A phenylalanine lay in a loop of the target, a PAAR domain-containing protein from Cupriavidus, with a lysine on one side and a methionine on the other. An antibody Fv was modelled against this loop and its neighbours. All structures and binding effects were predicted by computation, and none was measured experimentally.

Target sequence: MKSPIRLGDALEYGGQVTSASPTMKFMSRPLARKGDSALCARHGSTTIAEGNGAFPDQDGRPVAMHHHRCACGCRLISSLQNVHIA

Starting Fv sequences: VH: EVQLVESGGGLVQPGGSLRLSCAASGFTFSDFDIHWVRQAPGKGLEWVASIDNPRGSTYYADSVKGRFTISADTSKNTAYLQMNSLRAEDTAVYYCARDAEDEGDPSGYWGQGTLVTVSS VL: DIQMTQSPSSLSASVGDRVTITCRASQSVFIGLAWYQQKPGKAPKLLIYSASSLQSGVPSRFSGSRSGTDFTLTISSLQPEDFATYYCQQDLSLPWTFGQGTKVEIK

Modelled complex:
């Protein structure tokens, strides 16, 4: 399983995730979902376009994973890649 | 060292009220969620309520919605659980707990608990 | 809500035995799974966090593992102080949910 995306995680060309789940957190940072907002350094305001359907939050929205894309086409970079390898 | 100390438990009649306190030390209180978890005598663990201190949001188990209110005073590093309209099934030891921090401050810091007994 | 199904409900074992306890989550919780030990009259004590990370001060005979939504607590060589009740908990999503517990008793 690839690592989930959290609030504040980066986009591949700069920027960060700006909204996330109200009820799902890992290590104090909320998990981002398909449809959550992001600011891309290249493209400005955008939304997360992909998520893992096997991993929903309580609203049924899929959690976004490492390398899932925003609507602008840029990929998300998880801050948790080292933790799940432990 | 992270510490959480619960207080305010006691004996109360059905329909009564109590306020529990969770005094925190050893971490930046306003950065962490605080949770209340209870354990009825001889039973398992049940989540009751949470406060997201960074964002101010509160969350409740269905069994306590409308009767219990979680709050926090960051100037005192203290969380509270106001329990109204108490019922016999609310009898339990109440623990407060803190979330993990990113990269090396693990979850699962719990206080020692405070007993609430709701009895006629 | 994410249900945590813990098994067995109880087991009997001798000092020196290898003990395994399992938990299954009803959906993905990533690695947001903790294991606790509880003795009568005491608060739960954290053993394992993030599925497999050993809490500071916990003996290395305790270990945790994950395979998908299946989680295992292992005690490699049971000691007299390990007779207690053990709980799993998912802490990824509110509401937090716990397994029903496993009582480990002296055979």
């Amino acid at each position: 399983m690839k690592s989930p995306i959290r609030l504040g995680d980066a986009l591949e060309y700069g920027g960060q995730v700006t909204s996330a789940s109200p009820t799902m957190k890992f290590m104090s940072r909320p998990l981002a979902r398909k449809g959550d907002s992001a600011l891309c350094a290249r493209h400005g305001s955008t939304t997360i376009a992909e998520g893992n359907g096997a991993f929903p939050d309580q609203d049924g929205r899929p959690v976004a994973m490492h390398h899932h894309r925003c609507a602008c086409g840029c990929r998300l970079i998880s801050s948790l890649q080292n933790v799940h390898i432990a | 060292e992270v510490q959480l100390v619960e207080s305010g438990g006691g004996l109360v009649q059905p329909g009564g009220s109590l306020r529990l306190s969770c005094a925190a030390s050893g971490f930046t209180f306003s950065d962490f969620d605080i949770h209340w978890v209870r354990q009825a005598p001889g039973k398992g663990l049940e989540w009751v309520a949470s406060i997201d201190n960074p964002r101010g949001s509160t969350y409740y188990a269905d069994s306590v919605k409308g009767r219990f209110t979680i709050s926090a005073d960051t100037s005192k590093n203290t969380a509270y659980l106001q329990m109204n309209s108490l019922r016999a099934e609310d009898t339990a030891v109440y623990y407060c707990a803190r979330d993990a921090e990113d990269e090396g401050d693990p979850s699962g810091y719990w206080g020692q608990g405070t007993l609430v007994t709701v009895s006629s | 809500d994410i249900q945590m199904t813990q098994s067995p409900s109880s087991l009997s074992a001798s000092v020196g035995d290898r003990v395994t306890i399992t938990c299954r989550a009803s959906q993905s919780v990533f690695i947001g799974l903790a294991w606790y030990q509880q003795k009568p009259g005491k608060a739960p004590k954290l053993l394992i966090y993030s599925a497999s990370s050993l809490q500071s001060g916990v003996p290395s005979r305790f270990s945790g593992s994950r395979s998908g939504t299946d989680f295992t607590l292992t005690i490699s060589s049971l000691q007299p102080e390990d007779f207690a009740t053990y709980y799993c908990q998912q802490d990824l999503s509110l509401p937090w949910t716990f397994g029903q517990g496993t009582k480990v008793e002296i055979k």

Numbering was sequential along each chain. Residues marked VH or VL belong to the antibody, and unmarked residues to the target. Each mutant was made from, and compared with, the best design so far, called the template.

The first mutant changed VL leucine 94 to glutamate in CDR-L3, where the leucine made a backbone-to-backbone hydrogen bond with Thr23. The predicted effect on binding was an impairment. The glutamate kept that bond and added one from its backbone to Gln58, while VL Ile31 lost contact with Val83. These shifts did not clearly explain the result, although a charged side chain may have been costly to shield from water here. The starting design remained the template.

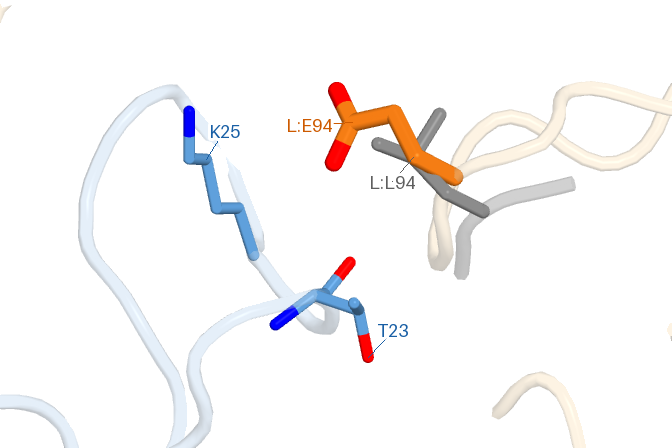
VL leucine 94 to glutamate near Thr23 and Lys25, with the old side chain in gray, the new one in orange and target residues in blue. The close-ups each come from a single predicted structure, whose polar contacts are dashed; only those that persist from model to model count as bonds in the text.

VL glycine 32, which only grazed Phe26 from CDR-L1, was changed to glutamate. Once this edit was introduced, the predicted interaction weakened greatly, and no reliable pose emerged. Glycine has no side chain, so a long, charged replacement probably lacked both room and a polar partner beside the aromatic ring. The edit was dropped.

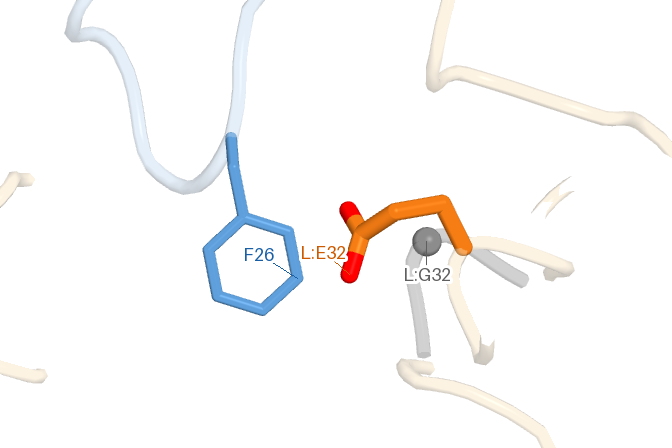
VL glycine 32 to glutamate beside Phe26.

The next mutant combined VH aspartate 33 to leucine with VL serine 28 to glutamate. The aspartate, in CDR-H1, lay against Lys25 and formed a salt bridge with it; the serine, in CDR-L1, rested on Phe55. Grafting the pair onto the template severely loosened its predicted grip, and the Fv could not be placed with confidence. Removing a polar partner of the lysine or bringing a charge up to Phe55 could each have been responsible. Neither edit was kept.

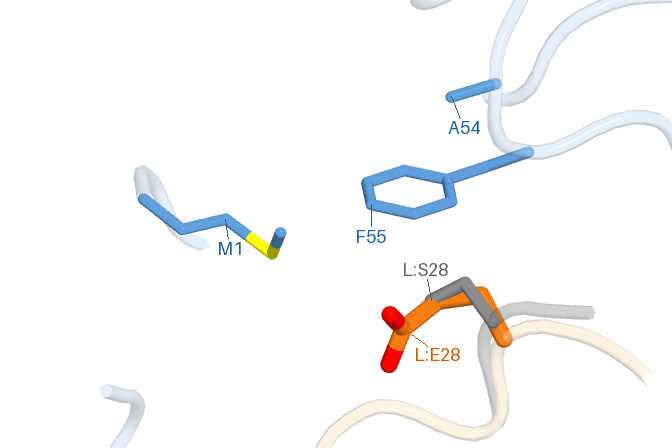
VL serine 28 to glutamate with Met1, Ala54 and Phe55.

VL leucine 92 was changed to aspartate. This CDR-L3 leucine nestled among Met24, Phe26, Leu31 and Phe55, and its backbone hydrogen-bonded to that of Lys25. The edit was expected to weaken the complex greatly, and it gave no dependable pose. A carboxylate in this hydrophobic patch would probably shed its water with little in return, while also giving up the leucine's packing. The template was unchanged.

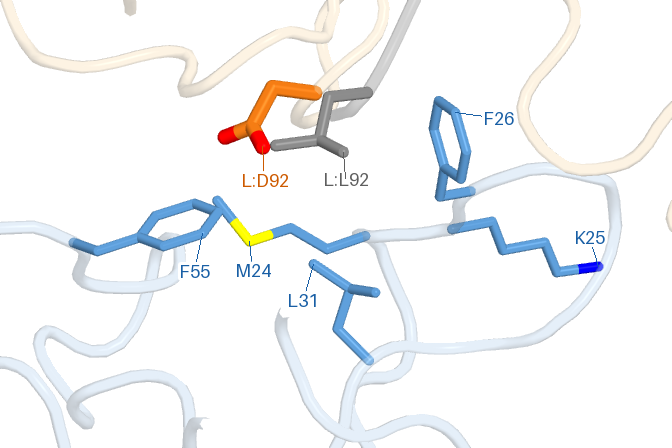
VL leucine 92 to aspartate, laid onto the earlier design's pose, with Met24, Lys25, Phe26, Leu31 and Phe55.

VH aspartate 102 to lysine was paired with VL serine 93 to threonine. The aspartate, in CDR-H3, formed salt bridges with Arg6 and Arg29 and met Met27 through packing and a backbone hydrogen bond. The serine, in CDR-L3, lay on Met24. The prediction was a large impairment, with no credible model of the complex. Repulsion between the lysine and the arginines was a plausible cause, but this mutant could not separate the two edits, and both were discarded.

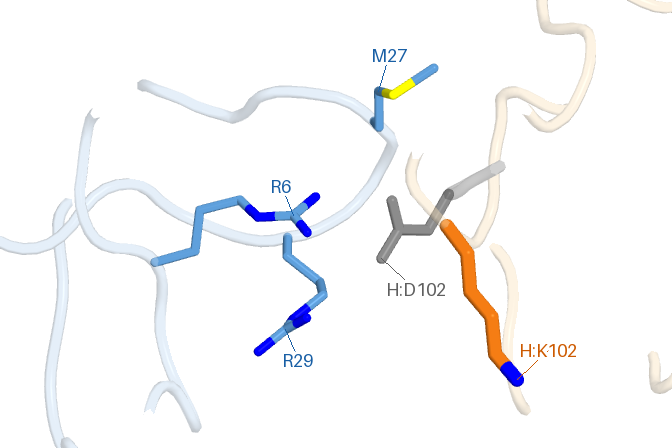
VH aspartate 102 to lysine with Arg6, Met27 and Arg29.

Two CDR-H1 edits came together, VH phenylalanine 32 to tyrosine and VH aspartate 33 to serine. The phenylalanine just brushed Ser28, and the aspartate was paired with Lys25. With both introduced, the predicted interaction persisted essentially unaltered. The tyrosine stayed at the margin, the serine hydrogen-bonded to Lys25, and VH Asp99 took up a salt bridge with the lysine. This suggested that another nearby acid could stand in for VH Asp33. The pair was not adopted.

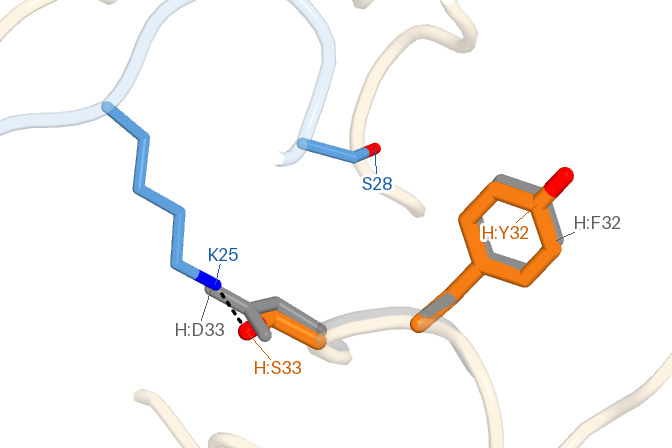
VH aspartate 33 to serine and VH phenylalanine 32 to tyrosine, with Lys25 and Ser28.

VH aspartate 33 was then changed to glutamate, lengthening the side chain that faced Lys25. Grafting this edit onto the template loosened its modelled grip. Both the salt bridge and the packing survived, and VH Arg55 gained a hydrogen bond to the backbone of Ser28, so the contacts did not account for the decline. Since aspartate and serine had both been accommodated, the position may have preferred a short polar side chain. The aspartate stayed.

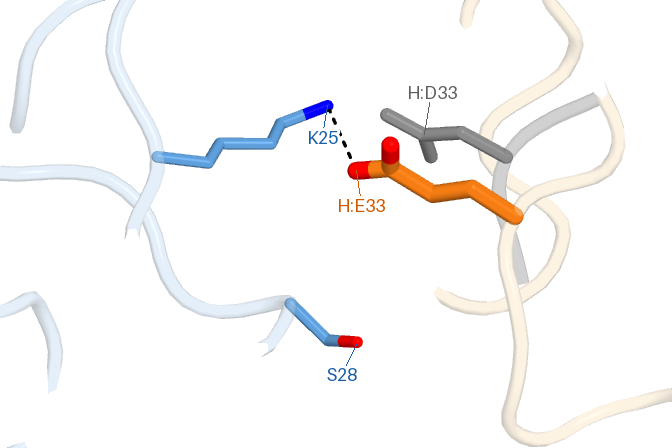
VH aspartate 33 to glutamate with Lys25 and Ser28.

VL leucine 92, seated among Met24, Phe26, Leu31 and Phe55, was changed to isoleucine. This edit was expected to strengthen the complex. The isoleucine no longer packed against Met24 but held the rest of the patch and the backbone bond to Lys25. In CDR-L1, VL Ser28 gained a backbone bond with Ala54 and VL Phe30 reached Ser3, although VL Ile31 left Val83. Branching closer to the backbone may have let the neighbouring loop settle better while preserving hydrophobic character. This mutant became the template.

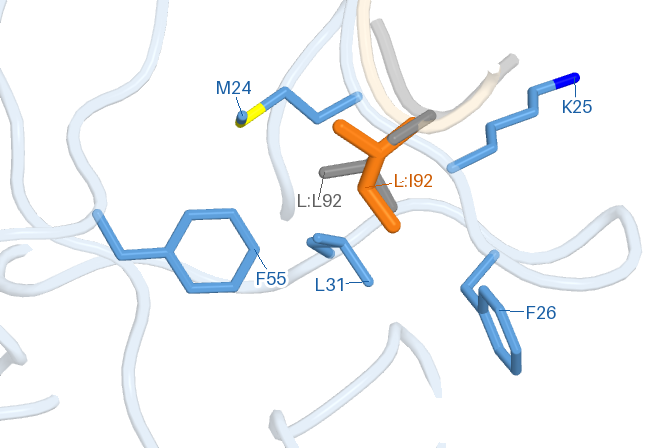
VL leucine 92 to isoleucine with Met24, Lys25, Phe26, Leu31 and Phe55.

VL serine 93, lying against Met24, was changed to threonine, this time alone. The computed result was an impairment. The threonine still touched Met24 and added a hydrogen bond to the backbone of Thr23, and further contacts appeared elsewhere, but the bond between VL Ser28 and Ala54 disappeared. A branched side chain directly after VL Ile92 may have disturbed the fit of the light-chain loops. The serine was retained.

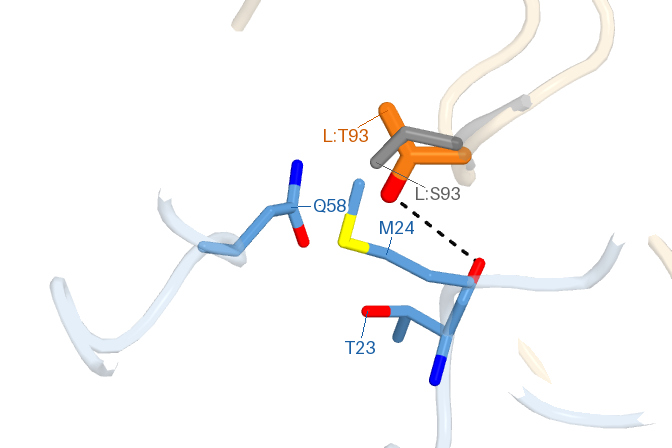
VL serine 93 to threonine with Thr23, Met24 and Gln58.

VH proline 106, a CDR-H3 residue without lasting contact with the target, was changed to glutamate. Once the edit was introduced, the modelled interaction remained about as it was. The glutamate found no steady partner either, presumably because the position lay too far from the target for its charge to matter. The edit was not carried forward.

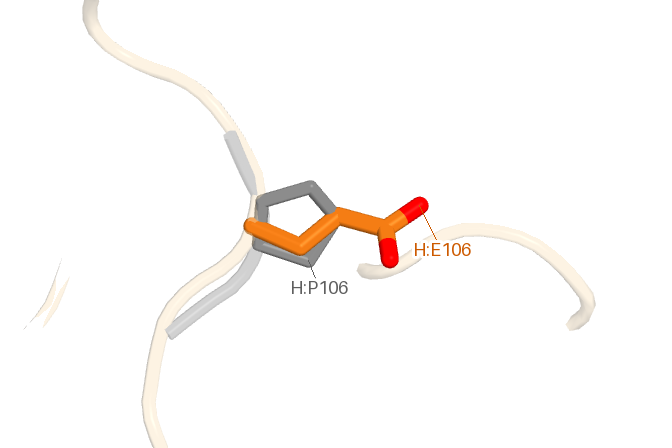
VH proline 106 to glutamate, with no target residue close enough to be drawn.

VH aspartate 102 to alanine was combined with VL isoleucine 31 to phenylalanine. In the current template, the aspartate formed a salt bridge with Arg6, and the CDR-L1 isoleucine lay against Phe26 and Ile85. Grafting on the pair left the predicted grip about the same. The alanine only skimmed Ser28, the phenylalanine kept the isoleucine's partners, and VL Ile92 picked up Met24. Either the salt bridge contributed little or the larger hydrophobic side chain offset its loss. The template stood.

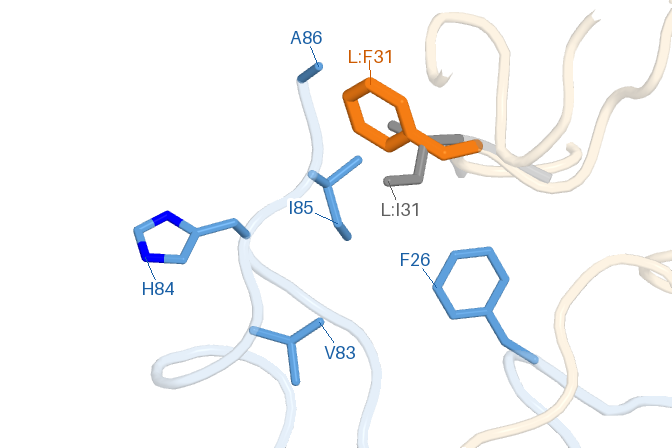
VL isoleucine 31 to phenylalanine with Phe26, Val83, His84, Ile85 and Ala86.

VL leucine 94, which now packed against Thr23 as well as bonding to its backbone, was changed to valine. This edit was expected to leave the complex essentially unchanged. The valine lost the packing but kept the hydrogen bond, and VH Arg55 gained bonds to the backbone of Ser21 and Pro22. The position seemed to work mainly through its backbone, with a smaller nonpolar side chain sufficient. The leucine stayed.

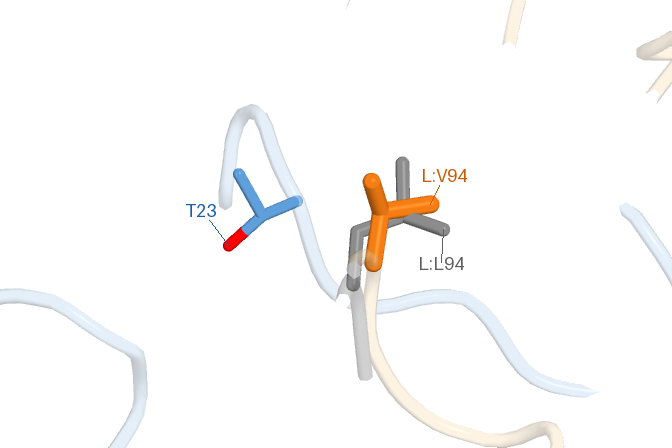
VL leucine 94 to valine beside Thr23.

Adjacent CDR-H3 acids were exchanged, VH glutamate 101 to aspartate and VH aspartate 102 to glutamate. The first had lightly touched Met27 and Ser28, and the second had paired with Arg6. The predicted effect was an improvement. VH Asp101 remained peripheral, while VH Glu102 packed against Arg29 and made no salt bridge with Arg6. The longer acid may have fitted this basic edge of the site better, but the contacts explained little, and neither edit could be credited alone. Both were carried into the new template.

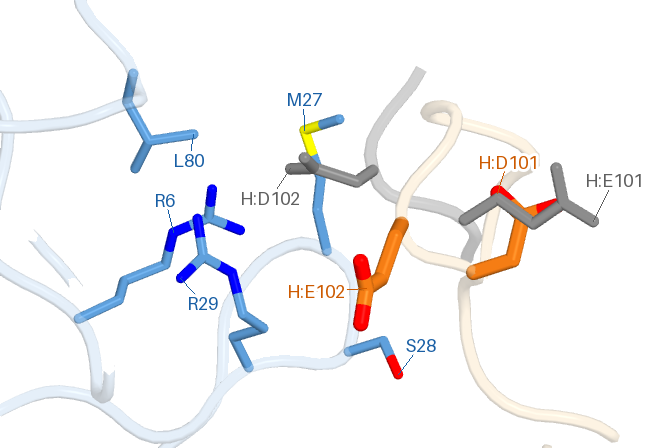
VH aspartate 102 to glutamate and VH glutamate 101 to aspartate, with Arg6, Met27, Ser28, Arg29 and Leu80.

VH aspartate 101 to serine was made together with VL phenylalanine 30 to alanine. The aspartate merely grazed Met27 and Ser28, whereas the CDR-L1 ring lay among Met1, Ser3, Pro4, Phe26, Phe55 and Ile85. Once these edits were introduced, the predicted interaction weakened sharply. The serine stayed marginal, the alanine reached only Phe55 and Ile85, and VL Gln27 lost its hold on Pro56. Removal of the ring was the likelier cause, although it was not isolated here. Both edits were rejected.

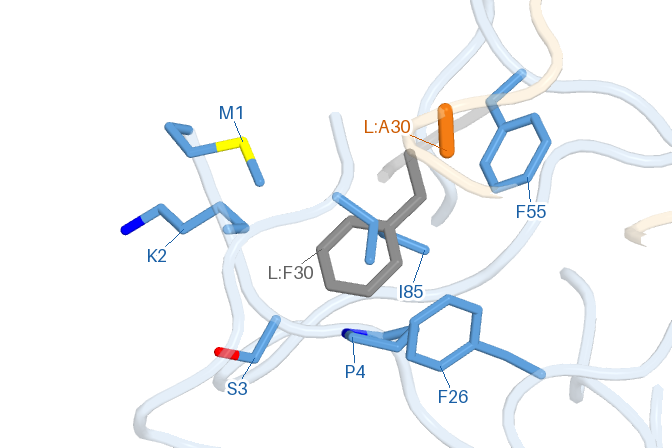
VL phenylalanine 30 to alanine with Met1, Ser3, Pro4, Phe26, Phe55 and Ile85.

VL phenylalanine 30, spanning the pocket from Met1 and Pro4 to Phe26 and Phe55, was next changed to isoleucine alone. Grafting this edit onto the template greatly loosened its computed grip. Like alanine, isoleucine touched only Phe55 and Ile85. Hydrogen bonds from VH Tyr59 to Pro22 and from VL Gln27 to Pro56 were also lost. Hydrophobicity alone appeared insufficient: a broad, flat ring was probably needed to fill the pocket and position the rest of the Fv. The phenylalanine was kept.

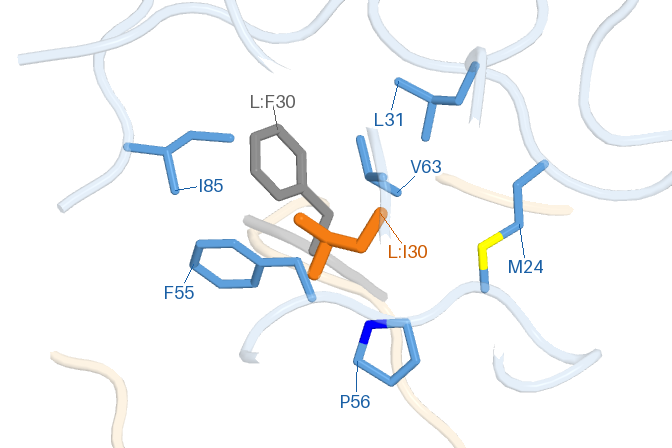
VL phenylalanine 30 to isoleucine, with the old binder laid onto the new pose, near Met24, Leu31, Phe55, Pro56, Val63 and Ile85.

VH tyrosine 59 to asparagine was paired with VL serine 93 to asparagine. The CDR-H2 tyrosine covered Pro22 and Thr23 and hydrogen-bonded to the Pro22 backbone, while the serine touched Met24. The pair was expected to leave the complex about as stable as before. VH Asn59 hardly reached the target, but VL Asn93 kept Met24 and added packing and a hydrogen bond with Thr23. A gain on one chain may have balanced a loss on the other. Neither edit was adopted.

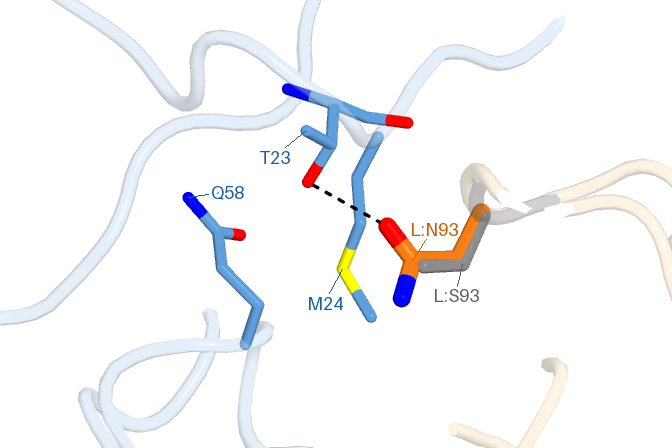
VL serine 93 to asparagine with Thr23, Met24 and Gln58.

VL phenylalanine 30 to leucine was combined with VL leucine 94 to phenylalanine. The old ring occupied the pocket bounded by Pro4, Phe26 and Phe55, and the old leucine bonded to the Thr23 backbone. A large impairment was predicted. VL Leu30 packed only against Phe55, while VL Phe94 kept the backbone bond and leaned on Lys25. The hydrogen bonds to Pro22 and Pro56 vanished again. This resemblance to the isoleucine mutant implicated position 30, without excluding a cost at position 94. The template was retained.

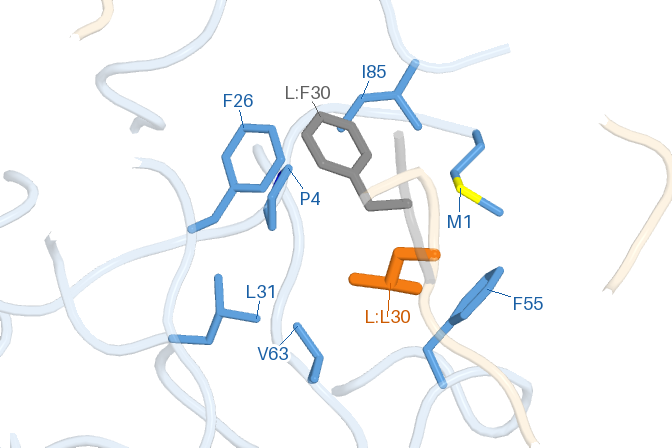
VL phenylalanine 30 to leucine with Met1, Pro4, Phe26, Leu31, Phe55, Val63 and Ile85.

VL glutamine 27 to phenylalanine was made with VL isoleucine 92 to glutamine. The CDR-L1 glutamine rested on Pro56 and hydrogen-bonded to its backbone; the isoleucine packed against Phe26, Leu31 and Phe55 and bonded to the Lys25 backbone. With both introduced, the predicted interaction weakened drastically, leaving no trustworthy pose. A polar group at position 92 probably suited the patch poorly, as aspartate had, but the phenylalanine could not make the side-chain hydrogen bond of glutamine and may have contributed. Both edits were dropped.

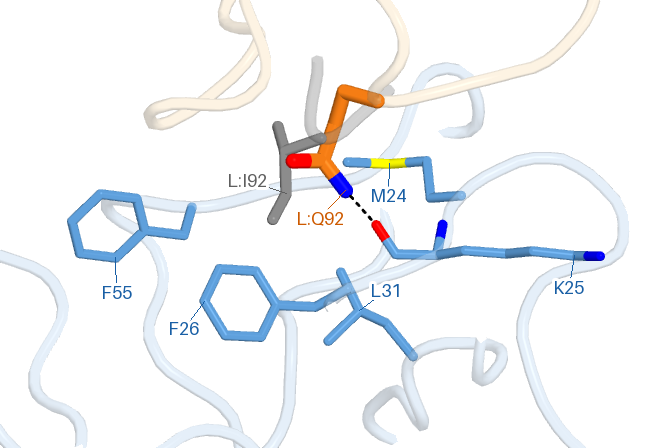
VL isoleucine 92 to glutamine with Met24, Lys25, Phe26, Leu31 and Phe55.

The best design overall carried VL leucine 92 to isoleucine, VH glutamate 101 to aspartate and VH aspartate 102 to glutamate. Its interface was modelled with confidence, and it was predicted to bind far better than the starting Fv.

Final Fv sequences: VH: EVQLVESGGGLVQPGGSLRLSCAASGFTFSDFDIHWVRQAPGKGLEWVASIDNPRGSTYYADSVKGRFTISADTSKNTAYLQMNSLRAEDTAVYYCARDADEEGDPSGYWGQGTLVTVSS VL: DIQMTQSPSSLSASVGDRVTITCRASQSVFIGLAWYQQKPGKAPKLLIYSASSLQSGVPSRFSGSRSGTDFTLTISSLQPEDFATYYCQQDISLPWTFGQGTKVEIK

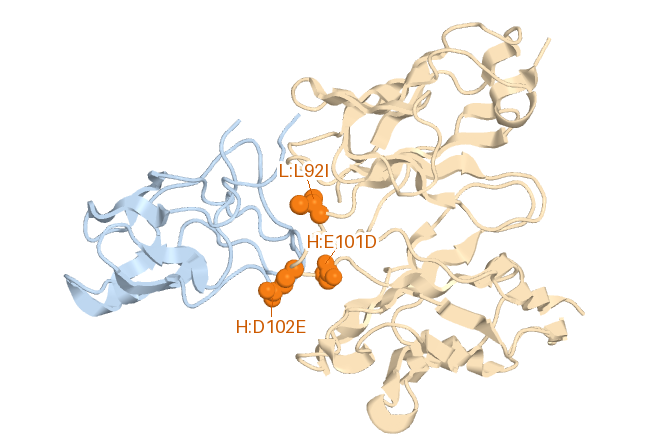
The whole final complex, with the target in pale blue, the Fv in pale orange and side chains that differ from the start as orange spheres.

Above all, the predictions favored close hydrophobic packing around Phe26 and Phe55. This called for an aromatic ring at VL position 30, which also reached Pro4 and Ile85, and an aliphatic side chain at VL position 92, where isoleucine outperformed leucine. CDR-L3 added backbone hydrogen bonds to Thr23 and Lys25, with leucine or valine acceptable at VL position 94. On the polar side, the favored arrangement placed short acids at VH positions 33 and 52 against Lys25, although serine at 33 was tolerated in a mutant where VH Asp99 stepped in. Near Arg29, it combined VH Asp101 with VH Glu102.

The predictions disfavored aliphatic replacements for VL Phe30, charge at VL position 92, glutamate at VL positions 32 and 94 or VH position 33, and threonine at VL position 93. Glutamine at VL position 92 and lysine at VH position 102 were also suspect, though each was tried only alongside another edit. Extra hydrogen bonds were a poor guide, since several mutants gained them and still lost predicted affinity.